Client: My target is a bacterial sterol-binding protein. What is the site like?

Consultant: It is a patch of helices, loops and a short stretch of strand, with exposed hydrophobic side chains among polar and charged ones.

Client: The binder is an antibody Fv, numbered sequentially along each chain.

Target: MTTAREKMKEIGERLAARSAEASSIGGVFRFDLQGEGGGTFLVNLRDAIGVQEGDGPAACTLRLSTGDFLDLVAGKVSGQELFFGQRLTVEGDMGLALKLQALMDLLR

Starting design: VH: EVQLQESGPSLVKPSQTLSLTCSVTGVSIEHLLNNWIRKFPGNKFEYMGYINYKGKTNYNPSLKSRISFTRDTSKNQFYLKLNSVTTEDTATYYCAIGVPVIWGAGTTVTVSS VL: DVVMTQSPVSLPVSLGDQASISCRSSQSLVNSKGNSFLHWFLQKPGQSPKLLIYKVSNRESGVPDRFSGSGSGTDFTFKISRVEAEDLGVYFCFQQSKGPSTFGGGTKLEIK

Predicted complex (target, then binder):
Amino acid sequence: MTTAREKMKEIGERLAARSAEASSIGGVFRFDLQGEGGGTFLVNLRDAIGVQEGDGPAACTLRLSTGDFLDLVAGKVSGQELFFGQRLTVEGDMGLALKLQALMDLLR
Amino acid sequence: EVQLQESGPSLVKPSQTLSLTCSVTGVSIEHLLNNWIRKFPGNKFEYMGYINYKGKTNYNPSLKSRISFTRDTSKNQFYLKLNSVTTEDTATYYCAIGVPVIWGAGTTVTVSS
Amino acid sequence: DVVMTQSPVSLPVSLGDQASISCRSSQSLVNSKGNSFLHWFLQKPGQSPKLLIYKVSNRESGVPDRFSGSGSGTDFTFKISRVEAEDLGVYFCFQQSKGPSTFGGGTKLEIK
């Protein structure tokens, strides 16, 4: 049973290993992961490449269940599928949200 | 920076097939909706439909017998074919990605003898 | 098909005026989870359409706070609290709640 914190630690390590690719996406995503094992995480692809637990400023905020997030990272579902299914709420920069899949590709 | 560019003929004769290409840079089209929209003279838009990441197409019913969408993710391009055109198909054609979020500049196609 | 009726067709204004554009749908745009996929775009002459408001009331990044959207069901409103010269162009609403997706007929915002 993978928690958001455990998954985000893995994500931080992958971003560090692929920092040039991460910086080419750019921006700061905030993930508000709902439900058991969730939390709030900043995924910085702009200046301090990495993942930080907690709240803070972001260009694009994504709200979804922890389970849906794990499925998204695993490639079992797309961000647009979750958006139209109303399982993903986007706030802020929709242009940056288009790059969500590029971010997910880095994390696999 | 994400950019979309439509390409294809500016003049097509009635009864022919209109073929357009959308070339995308700055983001992969693979997991995004790939949309086609057209604007008729008089500023009237018609949503033509999309192709999604599973290759599923969704066409406006008014066009479904004449239209097909395809794509080539290795070239980061997606395509429109519209069969049996008439002068009523004269329009500016736009490609767009997302819901839609970013649109191309548009390409004007005139259907005329 | 859901018909989107936009009014007015032409909206002449003086700079600094408030502007209000109505978009009415022939069917409710509320889906099974209570959301409406109703968006507002601006197209300036010679330019691509630009997303301003998504899902009724959410401003896209870079869109000034003088722009706002509201409404529910079948009645939706787009407002500019103080019109500036850069706001001139054609505004249109677009729904994706009921297939096929449809646009309003457009409202030309122009100087009177």

Consultant: The structures here are computed models, so every effect on binding is a prediction, not a measurement.

Client: What does VL E60→Q do?

Consultant: The variant is predicted to bind more tightly, and it becomes the current lead. In CDR-L2, E60 hydrogen-bonds to the backbone of target M94 and G95, but holds its negative charge close to target D93. Glutamine is about the same size and neutral. It gives up the G95 bond, keeps the M94 bond and hydrogen-bonds to D93. The gain probably comes from turning a repulsion into an attraction.

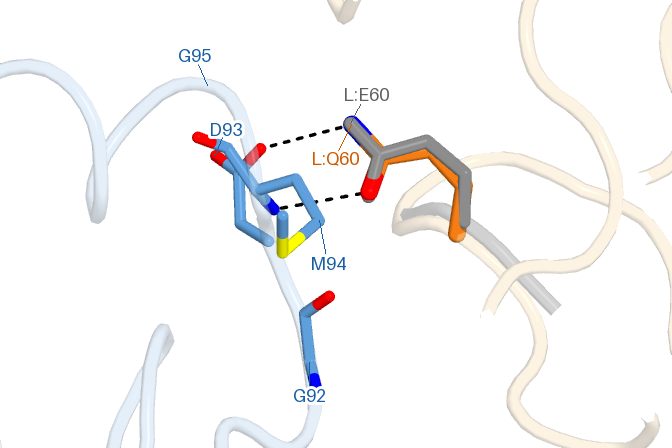
VL E60→Q beside target D93, M94 and G95, with the old side chain gray, the new one orange and the target blue. These views use one predicted model apiece and draw its polar contacts as dashes; some don't hold up in repeat predictions, and the text doesn't count them.

Client: And VH G98→L, in CDR-H3?

Consultant: The calculation strongly disfavors it. The glycine only grazes target Q80 and L98, and with leucine there is no reliable model of the complex. There may be no room for a side chain, or the loop may need glycine's flexibility.

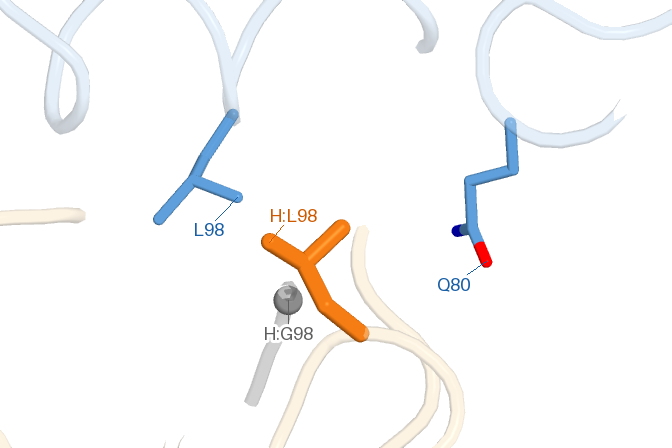
VH G98→L with target Q80 and L98.

Client: What about VL K33→T?

Consultant: It is predicted to bind more weakly. The CDR-L1 lysine rests against target Q86. Threonine keeps that contact and adds a hydrogen bond, but nearby VL N35 loses its own bond to Q86. One bond is traded for another, so the contacts do not clearly explain the decline.

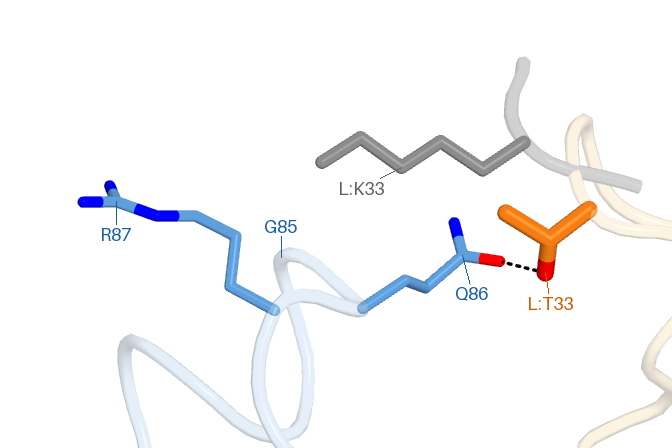
VL K33→T near target G85, Q86 and R87.

Client: How does VL Y54→F fare?

Consultant: That edit is predicted to be harmless, with no gain, so tyrosine stays. This framework residue lies against target M94 and hydrogen-bonds to the backbone of target V90 and G92. Phenylalanine lacks the hydroxyl and loses both bonds, but its ring touches V90 and M94. The hydroxyl seems dispensable, perhaps because water can satisfy those backbone groups instead.

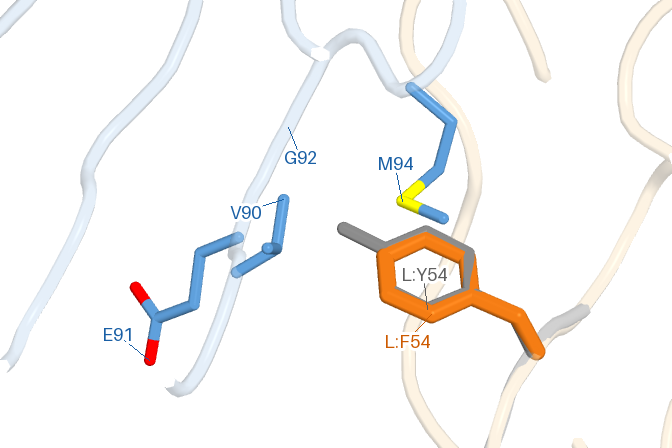
VL Y54→F with target V90, G92 and M94.

Client: What happens with VL Q60→N?

Consultant: Predicted binding is weaker than for the current lead. Asparagine still touches target M94 and bonds to its backbone, but the hydrogen bond to target D93 is gone. With one carbon less, the amide apparently cannot reach both partners.

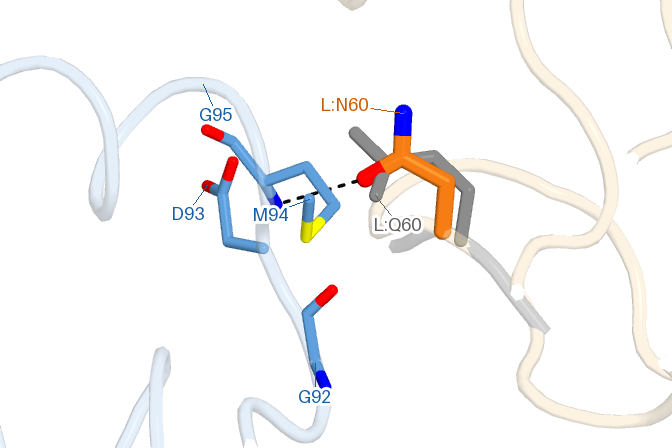
VL Q60→N with target D93 and M94.

Client: And VL Q60→L?

Consultant: It is predicted to be very harmful, and yields no trustworthy binding geometry. Leucine's side chain can form neither of glutamine's hydrogen bonds, and would put a nonpolar group beside the charge of target D93. Taken together, the edits here suggest a need for a neutral, polar side chain with enough reach.

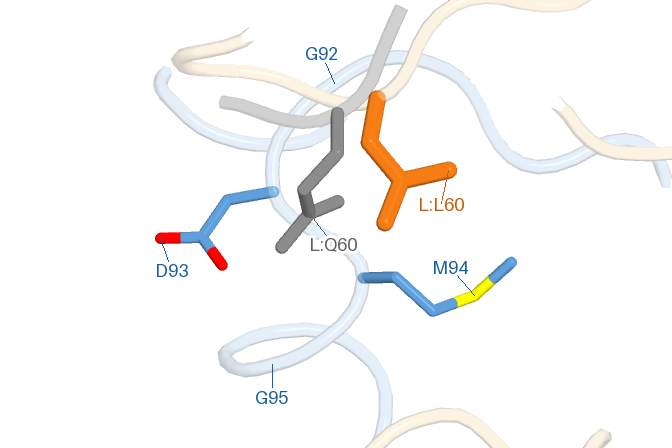
VL Q60→L alongside target D93, M94 and G95.

Client: What does the calculation make of VH L33→F?

Consultant: It neither favors nor disfavors it, so leucine remains. Both residues at this CDR-H1 position nestle against target Q80 and F84, and both hydrogen-bond to Q80 through their own backbone. That bond does not depend on the side chain, and the larger ring finds no new partner.

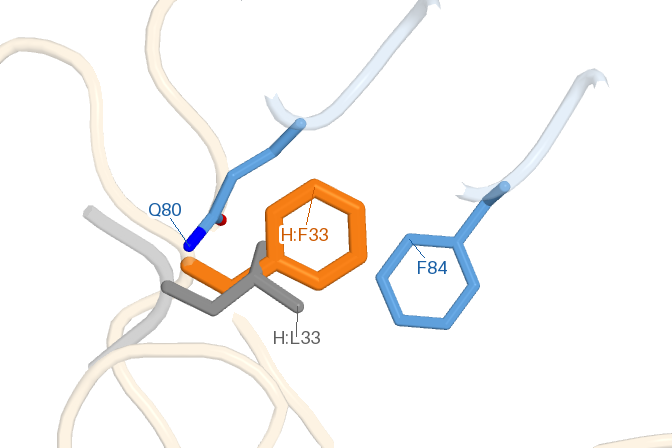
VH L33→F with target Q80 and F84.

Client: How about VL R59→H, in CDR-L2?

Consultant: Predicted binding is essentially unchanged, and the edit is not kept. Arginine and histidine each make only glancing contact with target G92, which probably explains why size and charge matter little here.

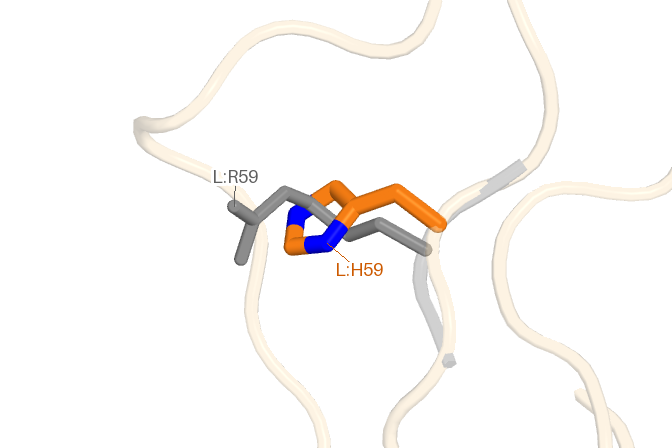
VL R59→H, with no target residue close enough to be drawn.

Client: What is the prediction for VL F37→S?

Consultant: Much weaker binding. In CDR-L1, F37 presses against target F83, F84 and Q86, forming an aromatic cluster with the two phenylalanines. The serine variant has no dependable bound structure. A small polar side chain would presumably leave a gap against that hydrophobic surface.

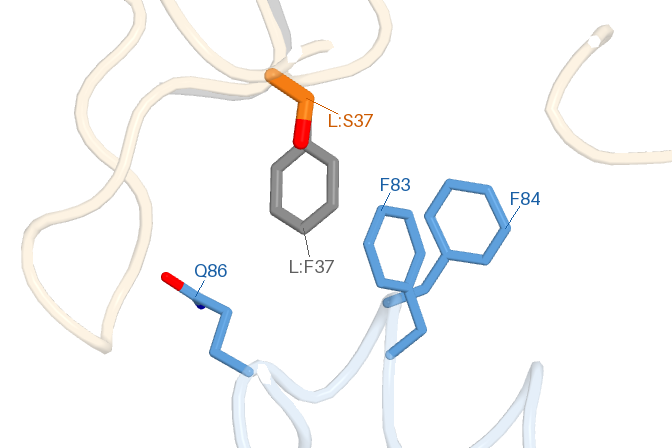
VL F37→S, laid onto the earlier design's pose, with target F83, F84 and Q86.

Client: And VL Y54→L?

Consultant: The calculation disfavors it. Leucine touches target F83 and M94, but tyrosine's backbone bonds to the target disappear, as does the bond from VL Q60 to target D93. Phenylalanine also lacks the hydroxyl and is tolerated, so the likelier cause is losing the flat ring, with a knock-on effect on VL Q60.

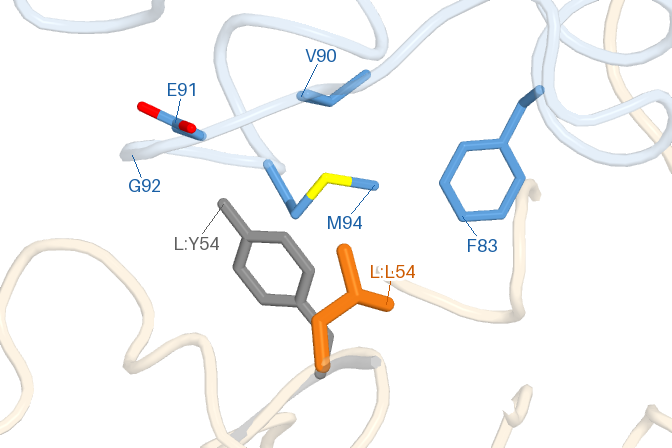
VL Y54→L among target F83, V90, G92 and M94.

Client: What about VL F37→D?

Consultant: This edit is predicted to do great harm, and the complex cannot be modeled with confidence. As with serine, the ring that meets target F83 and F84 is removed. Burying a charge there would probably add a cost, although serine shows that a neutral replacement can also fare badly.

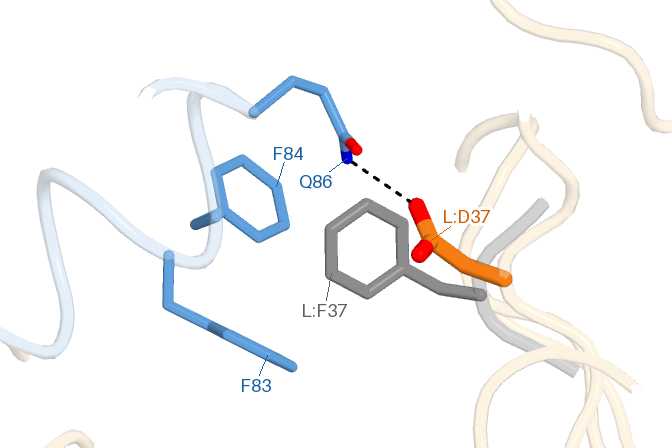
VL F37→D with target F83, F84 and Q86.

Client: How does VL Y54→W turn out?

Consultant: It is strongly disfavored by the calculation, with no credible placement on the target. Tryptophan is aromatic, but its double ring may be too bulky for the space tyrosine fills by target V90, G92 and M94. Of the residues tried, those with a single six-membered ring suit this position best.

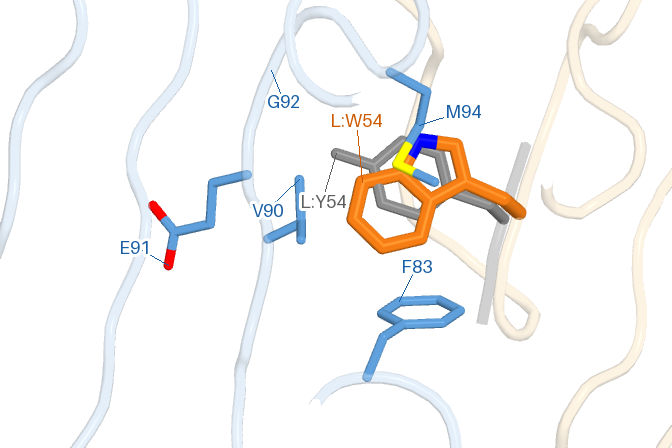
VL Y54→W near target F83, V90, G92 and M94.

Client: And VH L32→Y?

Consultant: The variant is predicted to bind far more weakly. This CDR-H1 leucine makes a nonpolar contact with target L98, whereas the tyrosine model is too uncertain to give contacts. A longer, rigid ring with a polar tip may crowd the target helix.

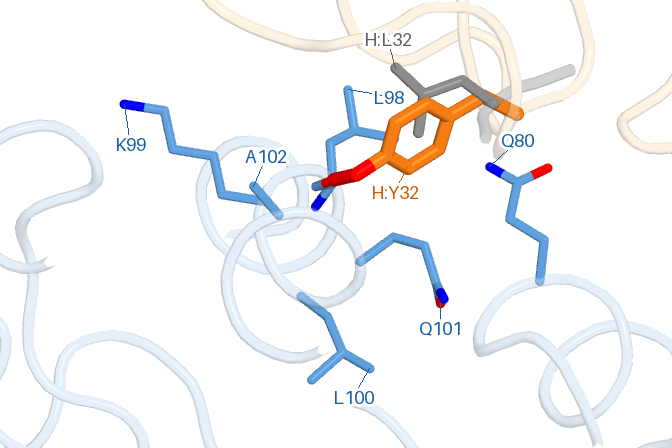
VH L32→Y with target Q80, L98 and Q101.

Client: What does VL N35→G do?

Consultant: It is predicted to be helpful, and joins VL Q60 in the current lead. The CDR-L1 asparagine hydrogen-bonds to target Q86, and glycine does so through its backbone, while VL N31 loses its bond to Q86 in this model. The contacts alone do not explain the gain. Glycine may let the loop adopt a less strained shape.

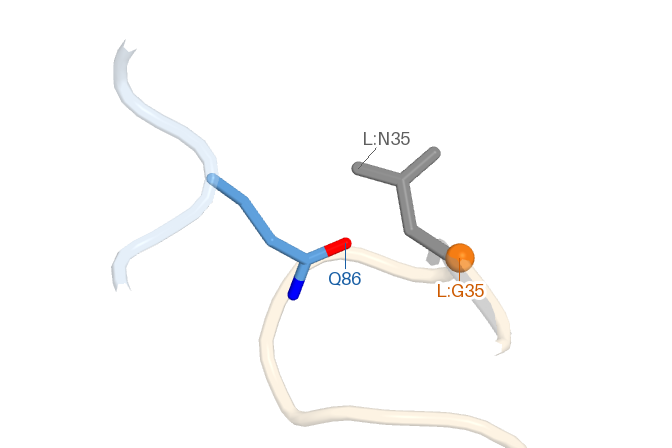
VL N35→G beside target Q86.

Client: What about VH H31→R?

Consultant: The calculation favors it, so the current lead takes on this edit too. Histidine, in CDR-H1, touches only target Q101, while the longer arginine reaches target S78 as well. Meanwhile VH Y53, in CDR-H2, gains contact with target Q80 and loses its hydrogen bond to target E81. Arginine forms no salt bridge, so the benefit may come from covering more surface.

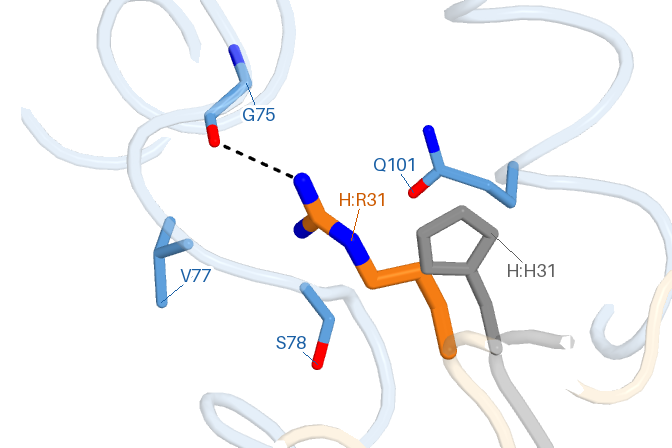
VH H31→R with target G75, V77, S78 and Q101.

Client: And VH R31→N?

Consultant: It is predicted to bind much more weakly. Asparagine keeps target Q101 but no longer reaches S78. VH Y53 lets go of target Q80 and regains its bond to E81, and two more distant contacts vanish: VL N31 with target Q86, and VL Y54 with target V90. The short side chain seems to shift the fit of the whole Fv, which supports the idea that reach matters here.

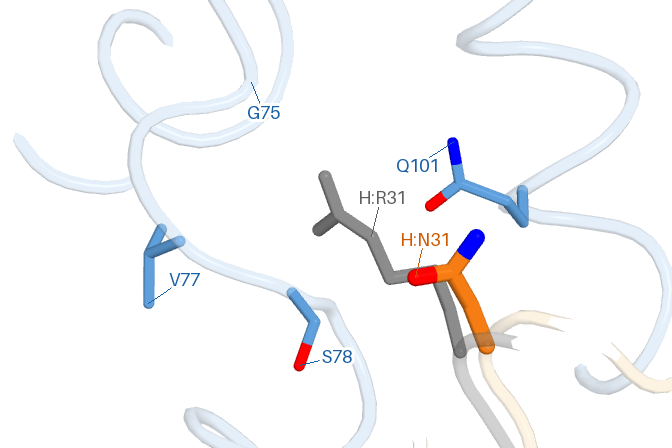
VH R31→N with target S78 and Q101.

Client: How does VH V101→I fare?

Consultant: It is predicted to be very harmful. Both residues at this CDR-H3 position touch target M94 and L98, but the surroundings rearrange. VH V99 loses target M94, VH R31 moves from target S78 to G75, and VH L33 gains contact with target Q80. VH Y53 again swaps target Q80 for a bond to E81. One extra methyl group may push a snug interface out of register, though these shifts do not clearly account for so large an effect.

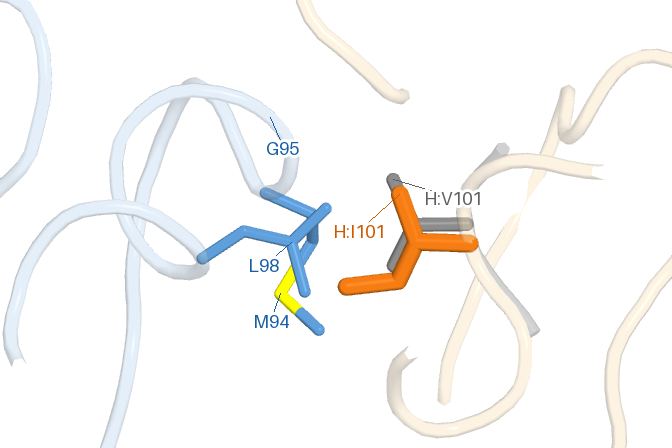
VH V101→I with target M94, G95 and L98.

Client: Which design is best overall?

Consultant: The one carrying VL E60→Q, VL N35→G and VH H31→R. It is predicted to bind much more tightly than the start, and its interface is modeled with confidence.

Final design: VH: EVQLQESGPSLVKPSQTLSLTCSVTGVSIERLLNNWIRKFPGNKFEYMGYINYKGKTNYNPSLKSRISFTRDTSKNQFYLKLNSVTTEDTATYYCAIGVPVIWGAGTTVTVSS VL: DVVMTQSPVSLPVSLGDQASISCRSSQSLVNSKGGSFLHWFLQKPGQSPKLLIYKVSNRQSGVPDRFSGSGSGTDFTFKISRVEAEDLGVYFCFQQSKGPSTFGGGTKLEIK

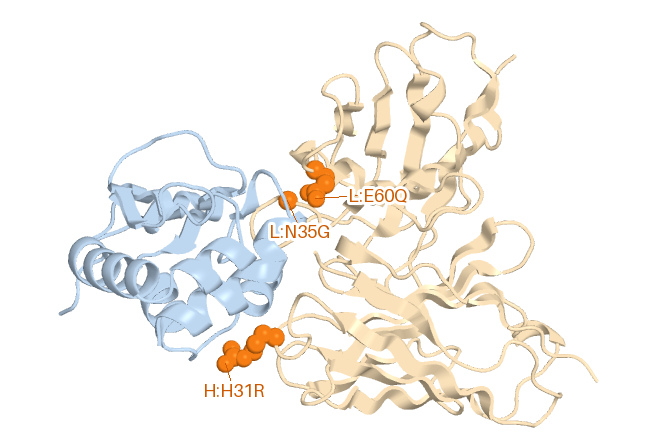
The whole final complex, with the target pale blue, the binder pale orange and side chains that differ from the start as orange spheres.

Client: So what does this target want from a binder?

Consultant: The predictions favor a closely fitted hydrophobic center with polar partners around it. Target F83 and F84 are met by VL F37 and VH V99, and target M94 and L98 by VH L32, I97, V101 and I102, together with VL L51 and Y54. The calculation prefers to keep the ring at VL 37, tyrosine or phenylalanine at VL 54, leucine at VH 32, glycine at VH 98 and valine at VH 101.

At the rim, it favors glutamine at VL 60 for target D93 and the M94 backbone, and a long arginine at VH 31 spanning target S78 and Q101. Near target Q86, it prefers lysine at VL 33 and glycine at VL 35. The final model also has VL N31 bonding to target Q86 and a salt bridge from VH K54 to target E81, though neither binder position is varied. VH 33 and VL 59 each tolerate the one replacement tried.

The predictions argue against an acidic or nonpolar side chain at VL 60, small polar residues facing target F83 and F84, and added bulk around target M94 and L98. They also caution against judging an edit by hydrogen bonds alone, since several disfavored variants gain one.